# Designing a minibinder for a Rokubacteria DUF3426 protein

The target, a DUF3426 domain-containing protein from unclassified Candidatus Rokubacteria: MRARALPLALVLLVLAAGAARAQNFGGARPEERLFSIQSETARTPSGDAVVRGFVENRGDAWVTRVVLLVEGLDAAGRVVGWAYVPVGGEIGPGARDWFDARAPALGATFRVRVHSFEYLPRGGG

The starting binder, 78 residues long: MKFKKVKVRYDKLGLSEEQYEKAKKAVKAFVSYIEDNEDFIKDSPLQIYYGLRLDDGSEILMYYDKKKNIINVYLKRK

Here is the predicted structure of the unmutated complex.
């Protein structure tokens, strides 16, 4: 069983720094405020990227149907490949869920964001 | 079928040989992902899409039809 407590610093710092900078500027998209993503990238022998980590729901409501957008960027920052990857199940307030994505062998770097999600209907009415 | 192989369908796209080789490489990665995550993908209501931008700005789009167990490959011209 692979340890899931991988270093937080690389991508969480980017996302946290982004959130902090968005806090200074306001107007961040709701997905960026509701979710925190921690990820790491490894490469297969064929050069494909494996981007894996956790998505955390920072909101106060249950969410479902979470889809991540994983984008590979070239050295100039242009998007050269992408994948829409579902995150299974439901994510409760303050909870996080594992994701594992494979992207085509493109890009010097990768970024991950929430593309879409739905709020769960409240049970019992 | 017990050990179902993912079928790949290319709509007759007029791809150059170079574009076709890039598409085949990306499709192999997508097949590997699907086969490694079969139970999760088949249980999910969500579609999975891969995309690849070509040097001319066109895009190769790949989606998995889980009912048919087929990856469909399209070219979206710029």
């Amino acid at each position: 069983m692979r340890a899931r407590a991988l270093p937080l610093a690389l991508v969480l710092l980017v996302l946290a720094a982004g959130a902090a900078r968005a806090q200074n500027f306001g107007g961040a998209r709701p997905e960026e405020r509701l979710f925190s993503i921690q990820s790491e990238t490894a490469r297969t022998p064929s050069g494909d990227a494996v981007v894996r980590g956790f998505v955390e729901n920072r909101g106060d409501a249950w969410v479902t149907r979470v889809v991540l957008l994983v984008e590979g960027l070239d050295a100039a920052g242009r998007v050269v490949g992408w994948a829409y990857v579902p995150v299974g199940g439901e994510i409760g307030p303050g909870a996080r869920d594992w994701f594992d994505a494979r992207a085509p062998a493109l890009g010097a770097t990768f970024r991950v964001r929430v593309h879409s999600f739905e709020y769960l209907p409240r049970g019992g009415g | 079928m017990k050990f179902k192989k993912v079928k790949v369908r290319y709509d007759k796209l007029g791809l150059s040989e170079e574009q076709y080789e890039k598409a085949k490489k990306a499709v192999k990665a997508f097949v590997s992902y699907i086969e490694d995550n079969e139970d999760f993908i088949k249980d999910s209501p969500l579609q999975i899409y891969y995309g690849l931008r070509l040097d001319d700005g066109s895009e190769i789009l790949m989606y998995y039809d889980k009912k048919k167990n087929i990856i469909n490959v399209y070219l979206k011209r710029k």

The site centers on the target's V80–P86 strand, flanked by R65 and V67 at one end and by A101–L106 alongside. The binder's second strand pairs with it, while the first helix and a loop lie nearby. Each variant alters the parent, the best binder so far. Every structure, gain, loss and tie here is computed, not measured.

## 1. Y33D/L46I/Y50E

May I ask whether Y33D/L46I/Y50E loosens the binder's hold?

Prediction: Yes, greatly. In the parent, helix residue Y33 meets target A101 and R102, loop residue L46 meets target R65, V67 and P86, and strand residue Y50 meets target A83, R102 and P104. The variant has no reliable placement, and no single substitution can be blamed.

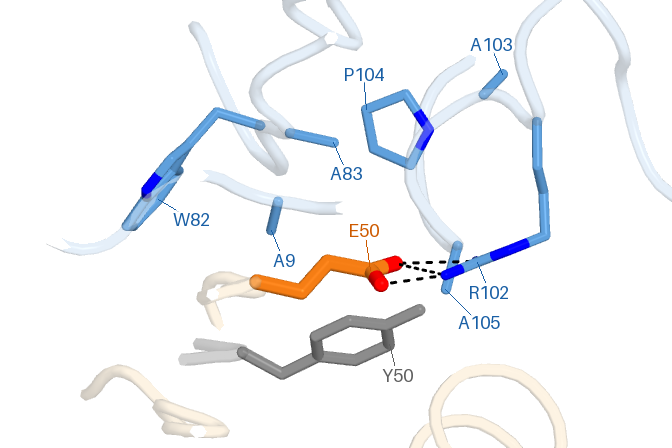
Y50E near target A83, R102 and P104, with the old side chain gray, the new orange and target residues blue. In every panel, a dashed line is a polar contact in that particular model; only those that persist from model to model count as bonds in the text.

## 2. Y50K

Is Y50K a weaker or stronger partner?

Prediction: Far weaker. The tyrosine covers target A83 and P104 and hydrogen-bonds to the backbone of R102. With lysine the binding arrangement is uncertain; a slender, flexible chain may replace that ring poorly.

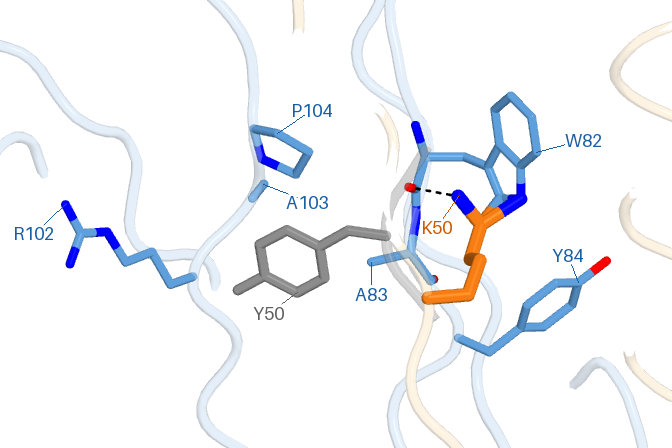
Y50K beside target A83, R102 and P104.

## 3. Y33L

What does Y33L do to binding?

Prediction: Decline. The model cannot place this variant dependably. Leucine keeps hydrophobic character but may lack the reach and flat face that tyrosine offers target A101 and R102.

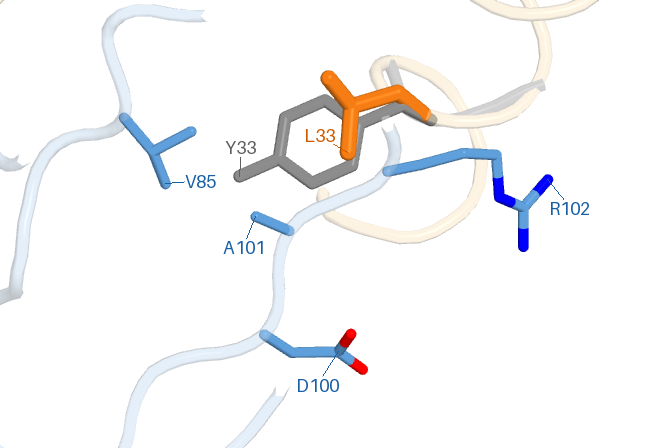
Y33L, laid onto the parent's pose, near target A101 and R102.

## 4. S32D/L46E/L61H

True or false: S32D/L46E/L61H costs the binder some binding.

Prediction: False; it gains, and becomes the parent. E46 keeps leucine's contacts and adds a salt bridge to target R65. On the helix, D32 sits near the like-charged target D48, while H61, in the third strand, only grazes target W82, as leucine did. The salt bridge is a plausible cause, but the three substitutions arrive together.

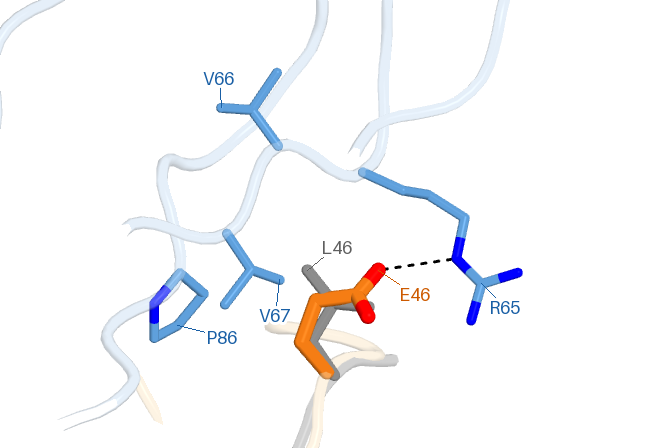
L46E beside target R65, V67 and P86.

## 5. Y50R

Suppose we could order Y50R: does it bind better or worse than the parent?

Prediction: Better, so it is carried forward. Arginine gives up packing against target R102 and P104, but keeps A83 and hydrogen-bonds to the backbones of both R102 and A103. Its branched tip offers several donors, which may explain why it succeeds where lysine, in an earlier parent, does not.

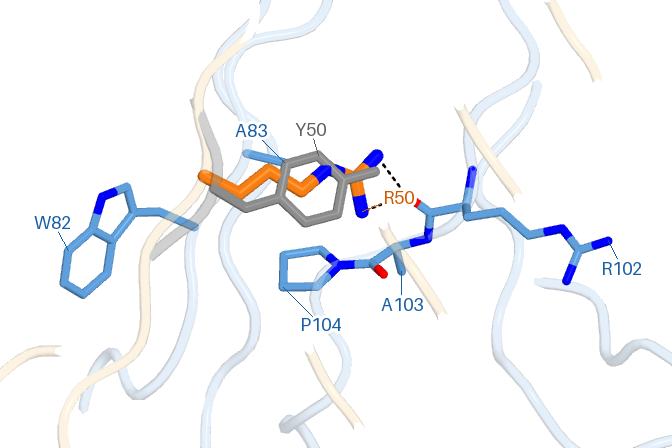
Y50R, with the old binder laid onto the new pose, near target A83, R102 and A103.

## 6. P45D

Does P45D reduce the binder's grip?

Prediction: Yes, sharply. Either loop residue merely brushes target R65, so the contacts do not explain it. Proline's rigidity may hold the loop, and neighboring E46, in place.

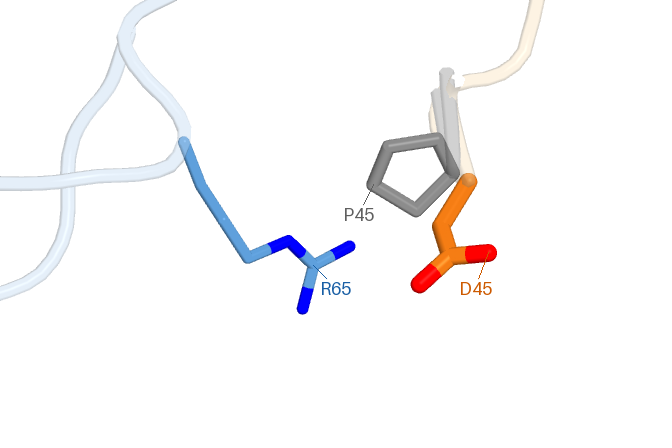
P45D near target R65.

## 7. Y49K

Does Y49K make a weaker or a stronger partner?

Prediction: Stronger, it appears, and this is the new parent. Both strand residues pair backbone to backbone with target Y84 and lie against it. A lysine amine can interact favorably with an aromatic ring, but the unchanged contacts leave the gain unexplained.

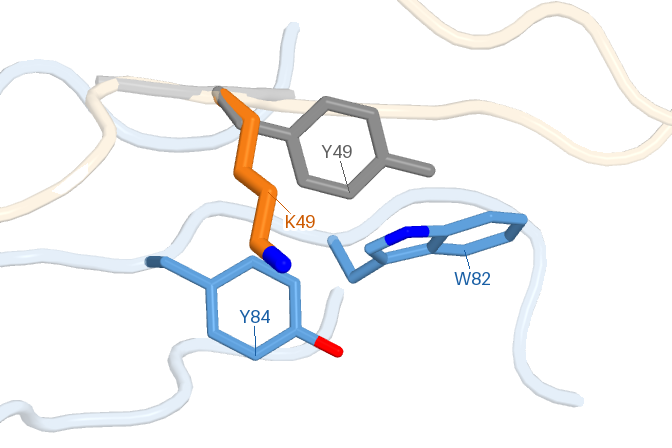
Y49K beside target W82 and Y84.

## 8. D36E

What verdict describes the effect of D36E on binding?

Prediction: Negligible. The longer helix side chain keeps the salt bridge to target R102 and adds some packing there. Either acid seems adequate, and D36 stays.

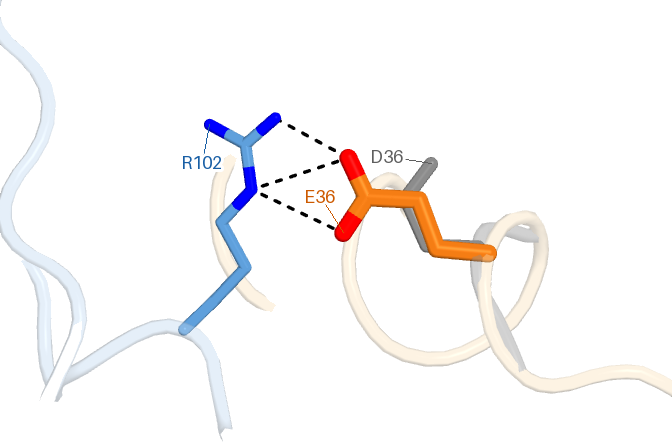
D36E beside target R102.

## 9. R53K

True or false: R53K sacrifices some binding.

Prediction: False; binding is about the same, and R53 stays. Both residues rest against target V80 and pair with its backbone, a strand interaction that needs no particular side-chain tip.

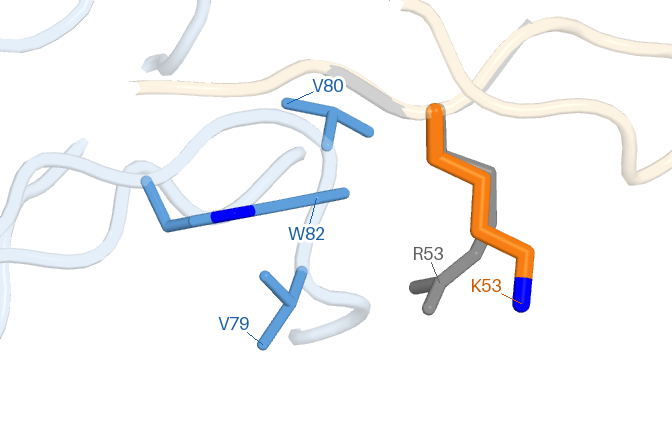
R53K near target V79, V80 and W82.

## 10. E46R

If we ordered E46R, should we expect better or worse binding?

Prediction: Much worse. Glutamate touches target R65, V67 and P86, whereas arginine keeps no stable contact. Reversing the charge removes the salt bridge, and target R65 probably repels the new side chain.

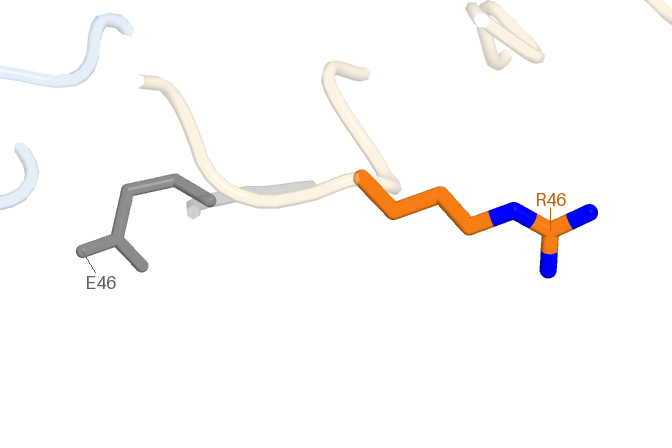
E46R, with the old binder laid onto the new pose and no target residue close enough to draw.

## 11. F40T

Might F40T weaken the hold on the target?

Prediction: Yes, severely. On the helix, phenylalanine spans target P86, V87 and G88; threonine no longer reaches G88. Contacts shift elsewhere too, and binder K28 loses its salt bridge to target D48. The large ring may seat the whole helix.

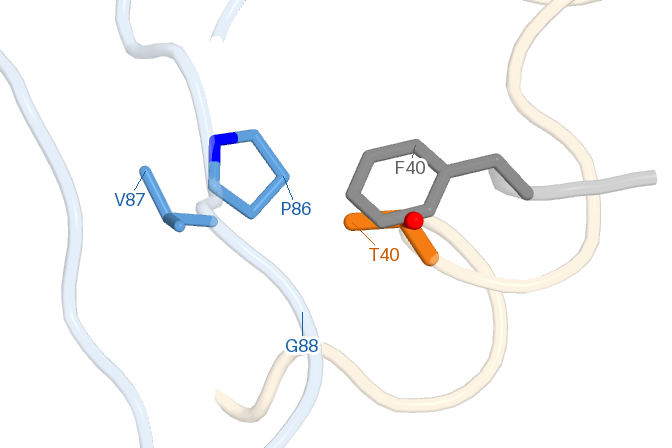
F40T against target P86, V87 and G88.

## 12. R50F

Weaker or stronger: what kind of partner is R50F?

Prediction: Weaker. Phenylalanine restores the tyrosine-like packing against target R102 and P104 but cannot make arginine's hydrogen bonds to the target backbone. Those bonds seem to be worth more than the extra packing.

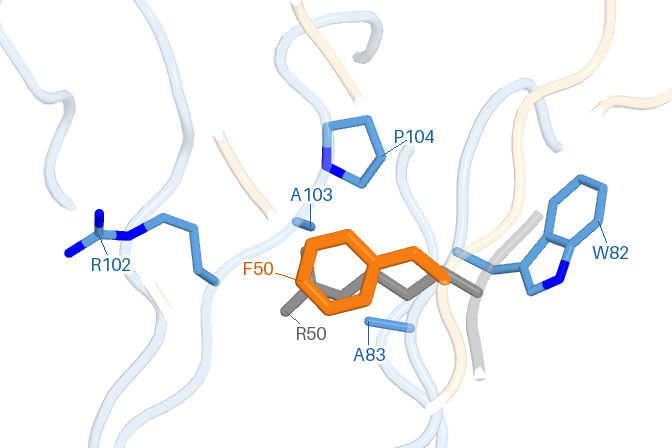
R50F near target A83, R102, A103 and P104.

## 13. G51V

Can you sum up the binding consequence of G51V?

Prediction: Decline, and a steep one. Valine keeps the backbone pairing with target W82 and adds side-chain contact, yet binder K28 and D32 lose contacts with target D48 and R102, respectively. Bulk in this strand may nudge the helix out of position.

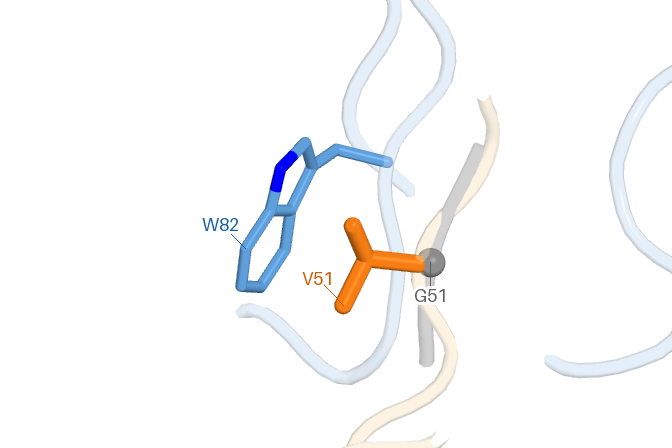
G51V beside target W82.

## 14. Y33W/P45Q/E46Q

True or false: Y33W/P45Q/E46Q gives up binding.

Prediction: True, a great deal. W33 reaches further, adding target V85, P86 and a hydrogen bond to the D100 backbone. Q45 replaces the loop proline and still only skims target R65, while Q46 loses the salt bridge and touches just V67. The loop changes echo variants 6 and 10, so tryptophan itself cannot be judged.

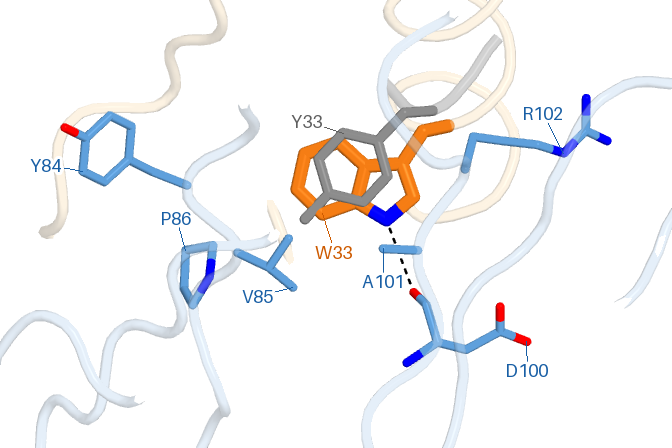
Y33W near target V85, P86, D100, A101 and R102.

## 15. A26L

Would an order for A26L get us a better or a worse binder?

Prediction: Far worse. The helix alanine scarcely reaches target A105, whereas leucine presses against P104. Binder R50 loses its hydrogen bond to target A103, and binder D32 loses a salt bridge that it makes to target R102 in the parent. The larger side chain probably crowds this loop.

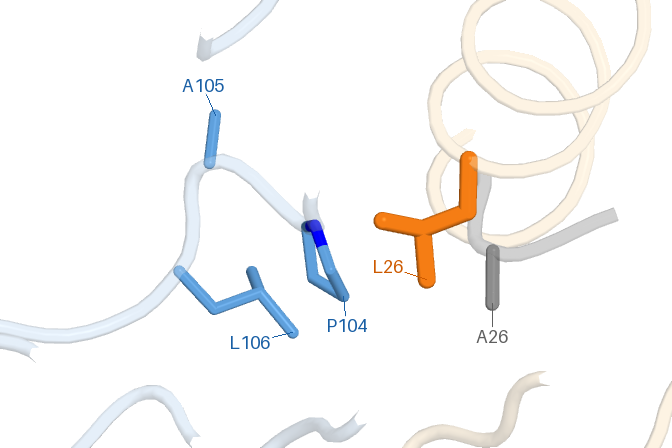
A26L near target P104, A105 and L106.

## 16. D36N

Does D36N lessen the binder's hold?

Prediction: Yes. Asparagine is similar in size but neutral, and the salt bridge to target R102 dwindles to a glancing contact. Binder Y33 also loses touch with R102. Since glutamate is tolerated, charge seems to matter more than length.

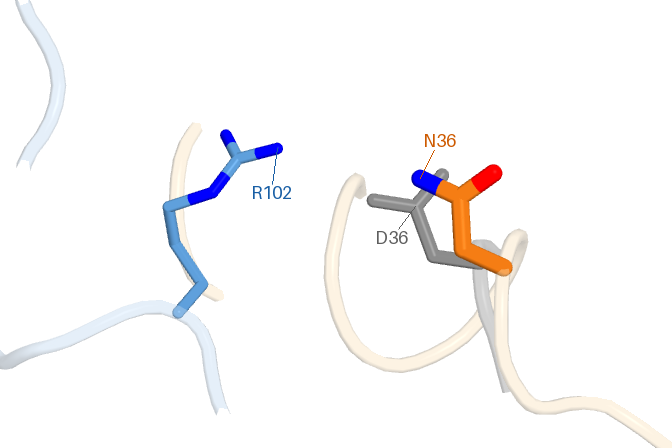
D36N beside target R102.

## What this target wants

The best design is variant 7, carrying S32D/L46E/Y49K/Y50R/L61H, and is predicted to bind far better than the starting binder.

Its sequence: MKFKKVKVRYDKLGLSEEQYEKAKKAVKAFVDYIEDNEDFIKDSPEQIKRGLRLDDGSEIHMYYDKKKNIINVYLKRK

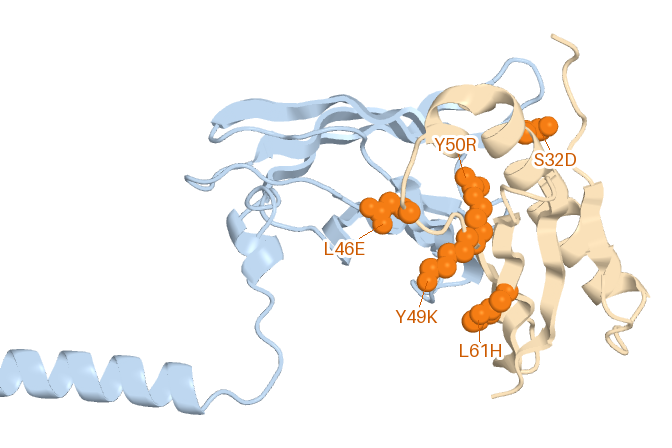
The final complex, with the target pale blue, the binder pale orange and side chains that differ from the start as orange spheres.

The predictions favor a binder strand that pairs through positions 49, 51 and 53 with target Y84, W82 and V80. Lysine is preferred to tyrosine at 49, and either arginine or lysine suits 53. Position 50 does best with arginine, which hydrogen-bonds to the target backbone at R102 and A103.

Around that strand, the predictions favor acids facing the target's arginines: glutamate at 46 for R65, and aspartate or glutamate at 36 for R102. Binder D32 also pairs with R102, though its contribution is never isolated. Aromatic helix residues supply the packing, Y33 against target A101 and R102, and F40 against target P86–G88.

The changes to avoid are added bulk at binder 26 or 51, smaller side chains at 33 or 40, replacing the proline at 45, a neutral amide at 36, a positive charge at 46, and lysine or phenylalanine at 50. An added contact is unlikely to help if it displaces those already there.